The target is the CRISPR-associated protein Csx3.

Target sequence: MSNIEFKINEKEDITVLEFVLPSGVINPENLKEIEPPDAVKSKFSNKLVVISGRGPIWLYCYLTHFYHVCKAIAVFDPRLQAAVVVQTHDDSHKNGDLIPIE

Starting minibinder sequence: SIRRVIGELVDEVLREYERGNADMEKLVRKVADTMDRNGYEDEDIDRIMDALAEDYELIEDKDAKYFVAEVFVRATDRLEKILRERRAAAAQ

Computed backbone of the complex, before any changes:
């Protein structure tokens, strides 16, 4: 069983990349083994990708770097019920924008 | 065809990257301008990225893959901006 599972959910102009830790825990050593979906192969590199899941801060840092090629990156914050844009190549978004996610 | 044009652009970007002096901004402008010259529109962007994906998977060098992907993502963004500005000017 993998330490992390990824699900891709396409919504209108955004792609939600959900991750799940089956055991609820992931260790830094596991970074060598995880295989996040490639954005170009999975056809979401030209979209805003929303990263969502319960995980440690360093995993989010890793995933955000992994997806730096994407048009824009946002991170879902359940307290805000929205994704926060943290990186963008696209003039239609700014860092700090809130993208409501249902 | 979009596939042939995009394949040629991927090859060019890779050659510039492999020479060790690739200029990201220059390549982004060149790729976007080539797309514009070929008459590609907003609705073609998904097909452009599909064509990229076919050649992209053949690149073994991880850093080269990231470089090519970034060039194309930024170029399609630039194309959208060019088209948007052109439409705004025509509406005046």
């Amino acid at each position: 069983m993998s330490n992390i599972e990824f699900k891709i959910n396409e919504k209108e102009d955004i792609t939600v990349l959900e991750f799940v830790l089956p055991s609820g825990v992931i260790n830094p050593e596991n970074l060598k083994e995880i295989e996040p979906p490639d954005a170009v192969k999975s056809k979401f590199s030209n979209k805003l990708v929303v990263i969502s899941g319960r995980g440690p801060i360093w995993l989010y840092c890793y995933l955000t770097h992994f997806y730096h090629v994407c048009k824009a990156i946002a991170v879902f914050d359940p307290r805000l019920q929205a994704a926060v844009v943290v990186q963008t190549h696209d003039d239609s978004h700014k860092n700090g924008d809130l993208i409501p996610i249902e | 065809s979009i596939r042939r044009v995009i394949g040629e652009l991927v090859d060019e970007v890779l050659r510039e990257y492999e020479r060790g002096n690739a200029d990201m901004e220059k390549l982004v402008r060149k790729v976007a301008d080539t797309m514009d010259r070929n008459g590609y529109e907003d609705e073609d962007i998904d097909r452009i990225m599909d064509a990229l994906a076919e050649d992209y998977e053949l690149i073994e060098d991880k850093d080269a893959k990231y470089f090519v992907a970034e060039v194309f993502v930024r170029a399609t963004d630039r194309l959208e901006k060019i088209l948007r500005e052109r439409r705004a000017a025509a509406a005046q």

All structures here are computed rather than measured, so every effect on binding is a prediction.

We begin with Asp77Val, in the binder's fourth helix, and this mutant ranks far better than the starting design. The aspartate sits close to the target's Asp90, one negative charge facing another. Valine instead rests against both Asp90 and Lys71 of the target, and the binder's Val73 gains a contact with target Val69. The likely benefit is that repulsion gives way to packing. This mutant becomes the reference, the best design so far, on which we build.

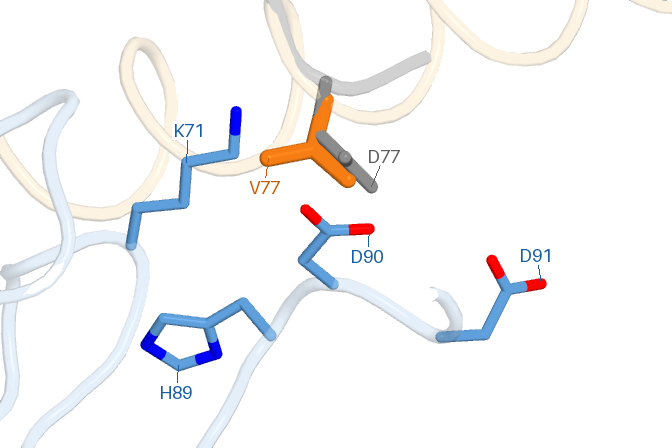
Asp77Val, with the old side chain in gray, the new one in orange, and target Lys71, His89, Asp90 and Asp91 in blue. The close-ups each come from a single predicted structure, whose polar contacts are dashed; some don't hold up in repeat predictions, and the text doesn't count them.

Ile45Asn, in the third helix, scores below the reference. Either side chain only grazes target Asn46, though the contact between binder Val73 and target Val69 disappears. Perhaps trading a hydrophobic residue for a polar one unsettles the binder's own packing.

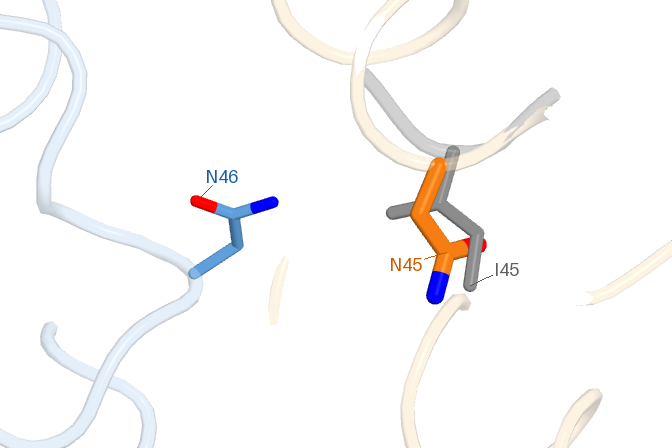
Ile45Asn beside the target's Asn46.

Now take Val73Ala/Arg84His, both in the fourth helix. This mutant ranks far worse. In the reference, binder Val73 nestles among target Ser45, Val69 and Lys71, while binder Arg84 forms a salt bridge with target Asp91. The mutant cannot be placed on the target with confidence, so we have no new contacts to read. Lost bulk, lost charge or both could be responsible.

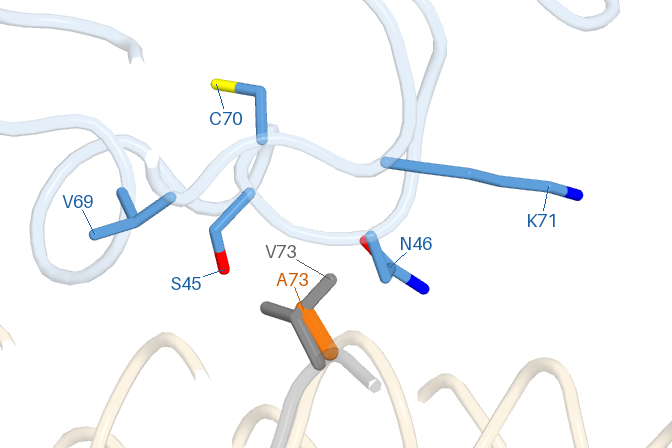
Val73Ala among target Ser45, Asn46, Val69, Cys70 and Lys71.

With Ala69Leu, one turn back along that helix, the design scores far below the reference. Alanine touches target Val69, and leucine reaches target Val40 as well. But binder Tyr56 loses its hydrogen bond and packing with target Asp38, and binder Tyr66 leaves target His68. The larger side chain seems to wedge its neighbours away from their partners.

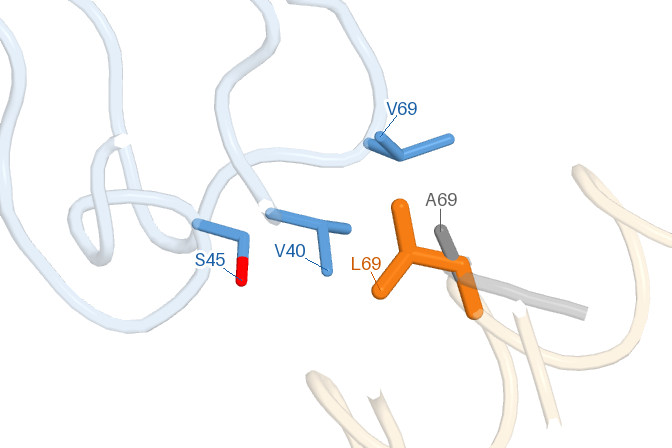
Ala69Leu with target Val40, Ser45 and Val69.

Tyr56Phe/Arg74His changes the third and fourth helices together, and it ranks far worse. Phenylalanine still lies against target Asp38 and Val40, but has no hydroxyl for the hydrogen bond to Asp38. Histidine, like the arginine before it, contacts target His89. Elsewhere, binder Tyr66 gives up target His68 and Val69 for a hydrogen bond to Asp38, binder Ala69 also loses Val69, and binder Asp50 gains packing with target Lys43. We cannot assign this rearrangement to either replacement alone.

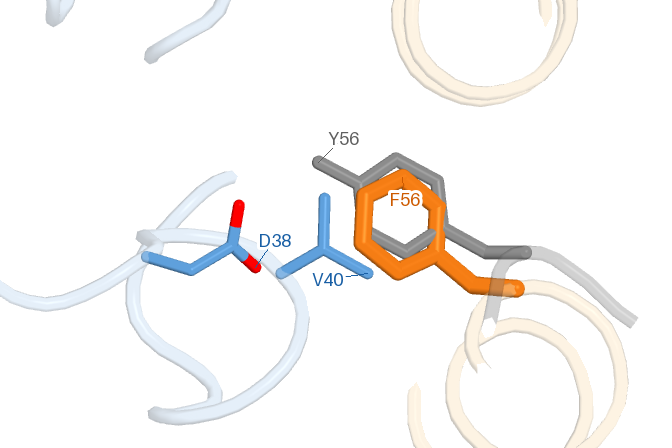
Tyr56Phe next to target Asp38 and Val40.

The mutant Asp50Met, in the third helix, ranks worse than the reference. Aspartate makes a salt bridge with target Lys43, whereas methionine finds no lasting partner, which suggests that the charge pair is useful.

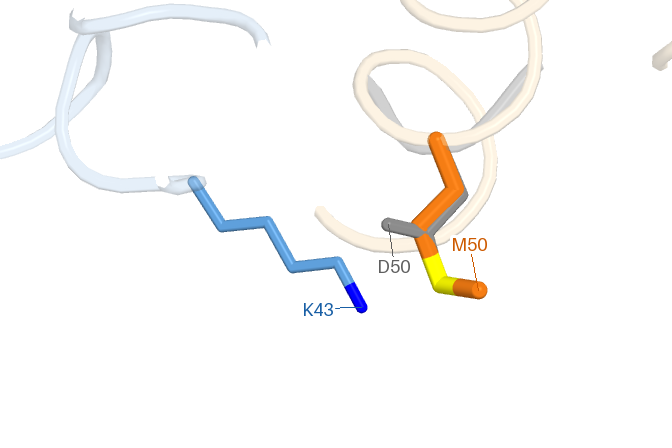
Asp50Met and the target's Lys43.

Next is Met49Tyr/Val73Leu, which scores far below the reference. In the third helix, tyrosine keeps methionine's contact with target Asn46. Leucine keeps target Val69 and Lys71 but exchanges Ser45 for Cys70 and His89. Binder Arg74 meanwhile loses target His89, and binder Val77 loses target Asp90. Binder Glu57 does escape the like charge of target Asp38, evidently without making up the difference. Crowding is plausible, although this pair does not tell us which replacement matters.

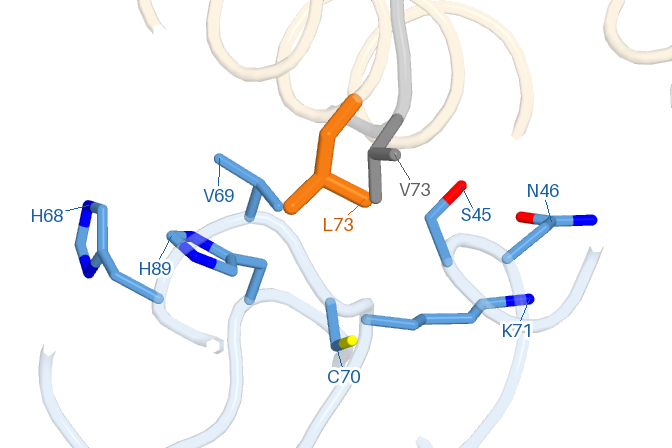
Val73Leu with target residues including Ser45, Val69, Cys70, Lys71 and His89.

Glu70His/Arg74Glu, on adjacent turns of the fourth helix, ranks far worse. Binder Glu70 only brushes target His68, Val69 and His89, and histidine settles against Val69. The new glutamate at 74 keeps the contact with target His89 and adds a hydrogen bond. Yet binder Val77 loses target Asp90, and binder Lys81 loses its salt bridge to target Asp91. Reversing a positive charge near this acidic loop may be costly, but neither replacement is tested separately.

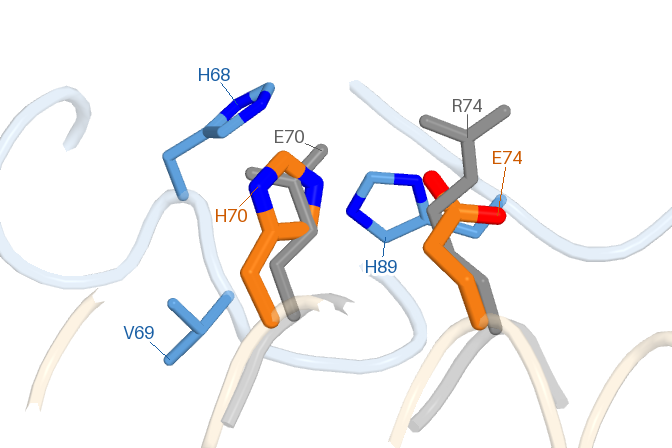
Glu70His/Arg74Glu facing target His68, Val69 and His89.

When we make Glu57Phe/Val73Ile, the mutant scores far below the reference. Binder Glu57, in the third helix, lies against target Lys41 and near the like charge of target Asp38; phenylalanine hardly reaches Lys41. Isoleucine retains valine's partners and adds target Asn46. These contacts do not explain so large a drop. The extra carbon at 73 may fit poorly, or the aromatic ring at 57 may be the trouble.

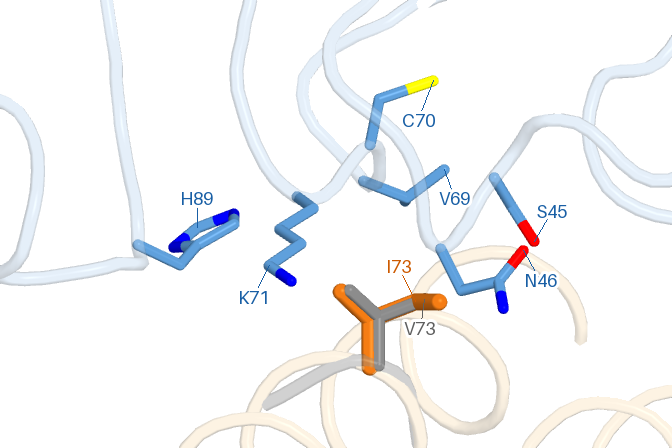
Val73Ile with target residues including Ser45, Asn46, Val69 and Lys71.

Arg29Glu, in the second helix, ranks about level with the reference. Neither side chain has a persistent contact with the target, which probably explains why the charge reversal matters so little. The reference stays as it is.

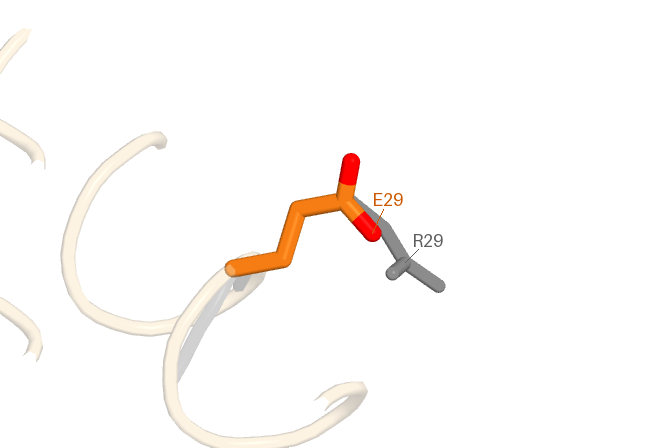
Arg29Glu, with no target residue close enough to draw.

Ala69Leu/Val73Phe ranks far worse than the reference. The original small side chains both meet target Val69, and with both enlarged, the model finds no reliable arrangement of the complex. Overfilling is a reasonable guess, but leucine at 69 is already damaging alone, so phenylalanine's share is unknown.

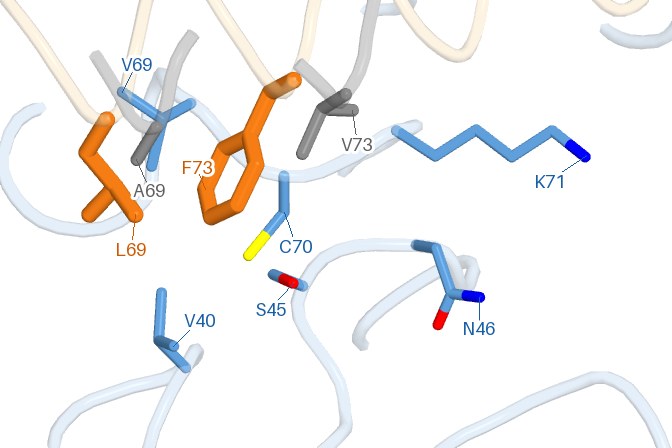
Ala69Leu/Val73Phe with target residues including Val40, Ser45, Val69 and Lys71.

For Glu57Ile, the ranking is essentially unchanged. Isoleucine keeps the contact with target Lys41 and removes the negative charge near target Asp38. Apparently that repulsion costs little, so relieving a like-charge pair does not always pay. The replacement is not carried forward.

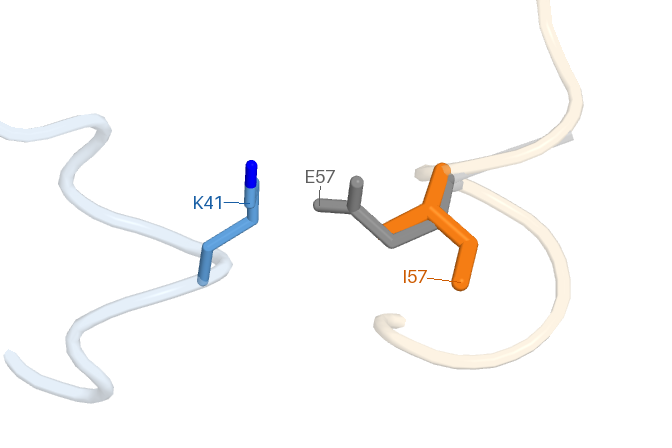
Glu57Ile beside the target's Lys41.

Met49Asn/Tyr56Leu, both in the third helix, scores far below the reference. Asparagine only skims target Asn46, where methionine makes a fuller contact. Leucine holds on to target Val40 but loses tyrosine's packing and hydrogen bond with target Asp38, and binder Glu57 is no longer near that aspartate either. Both replacements thin out the interface, and either could account for the result.

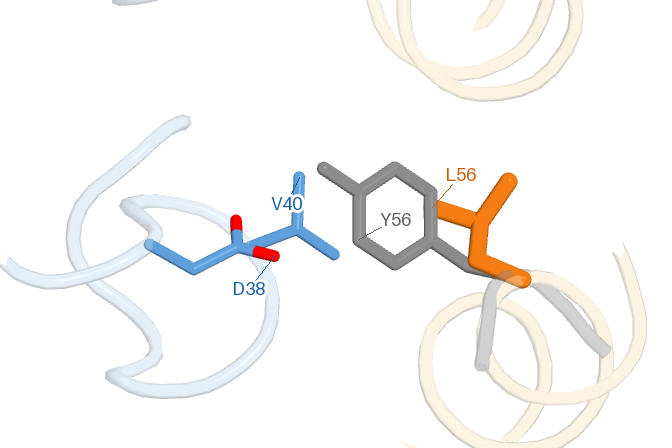
Tyr56Leu with target Asp38 and Val40.

Now consider Val73Leu by itself: it ranks far worse. As before, leucine leaves target Ser45 and reaches Cys70 and His89. Binder Arg74 loses target His89, and binder Tyr66 loses target His68. So this replacement is enough for a large drop without Met49Tyr, probably because the longer side chain displaces the contacts around it.

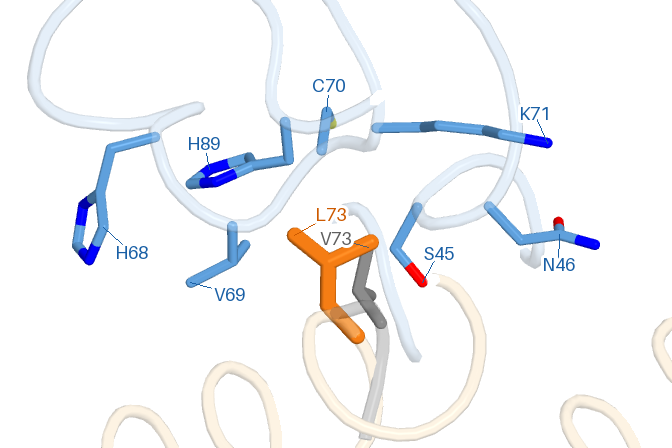
Val73Leu amid target residues including Ser45, His68, Cys70 and His89.

The mutant Arg29Glu/Tyr66Asp scores above the reference. Binder position 29 still has no lasting contact with the target. Aspartate at 66, in the fourth helix, touches target His68 and Val69 just as tyrosine does, and binder Glu70 now settles against target His89. Since Arg29Glu alone makes little difference, Tyr66Asp is the likelier source of the gain; a smaller side chain may let the helix seat more comfortably. Both replacements join Asp77Val in the new reference.

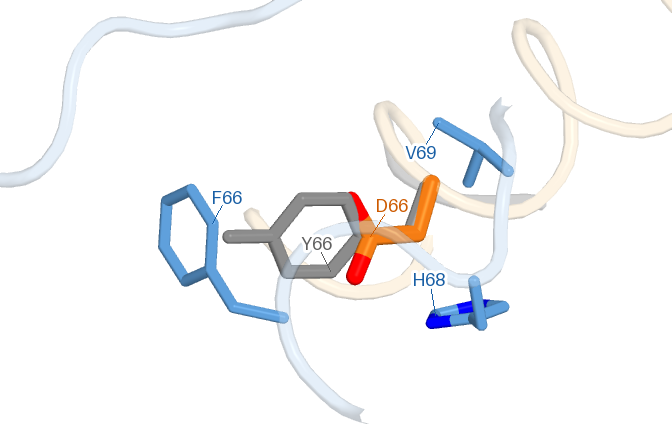
Tyr66Asp near target Phe66, His68 and Val69.

Leu83Ser, in the fourth helix, scores about the same as this new reference. Neither leucine nor serine engages the target consistently. The salt bridge from binder Arg84 to target Asp91 is lost, which suggests that this particular bridge is dispensable. The reference keeps its leucine.

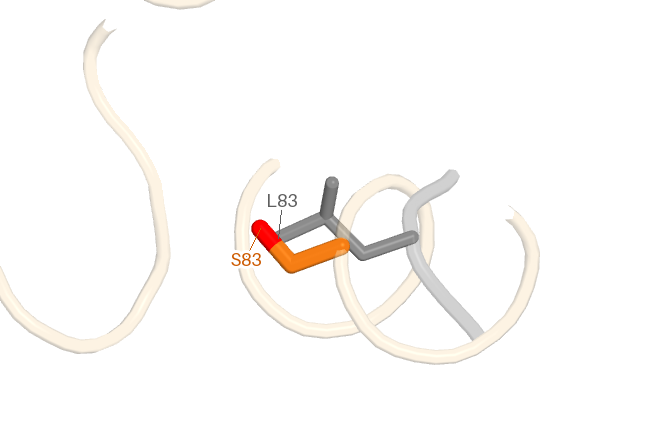
Leu83Ser, with no target residue near enough to show.

The best design overall is therefore Arg29Glu/Tyr66Asp/Asp77Val. It ranks far better than the start, and its interface is predicted with confidence.

Final sequence: SIRRVIGELVDEVLREYERGNADMEKLVEKVADTMDRNGYEDEDIDRIMDALAEDYELIEDKDAKDFVAEVFVRATVRLEKILRERRAAAAQ

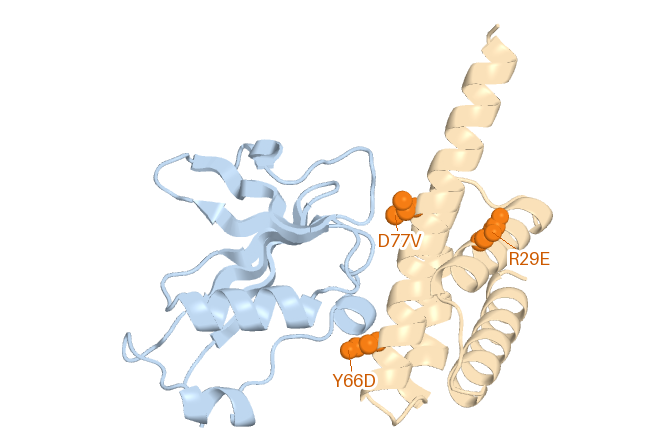
The final complex, with the target in pale blue, the binder in pale orange, and the Arg29Glu, Tyr66Asp and Asp77Val side chains as orange spheres.

So what does Csx3 want from a binder? The predictions favor an interface carried by the binder's third and fourth helices. The clearest preference is at binder position 77, for a compact, uncharged valine over an acid against target Lys71 and Asp90. They also favor keeping binder Ala69 against target Val69, and binder Val73 against target Ser45 and Lys71. Leucine at either position is enough to rank far worse, and every other replacement at 73 fares badly too, though only tested in pairs. At binder position 66, aspartate appears preferable to tyrosine, while binder Glu70 and Arg74 both meet target His89.

On the third helix, the predictions favor an acid at binder position 50 to pair with target Lys43, and isoleucine over asparagine at 45. The best design also keeps binder Met49 against target Asn46, and binder Tyr56 covering target Val40 while hydrogen bonding to Asp38, although the evidence for these, as for Arg74, comes from double mutants. Further along the fourth helix, salt bridges link binder Glu80 to target Lys71, and binder Lys81 and Arg84 to target Asp91; Glu80 remains near the like charge of target Asp90, at an untested cost. For predicted binding, the things to avoid are a negative charge at binder position 77, extra bulk at 69 or 73, and the loss of the polar partners of target Lys43 and, less certainly, Asp38.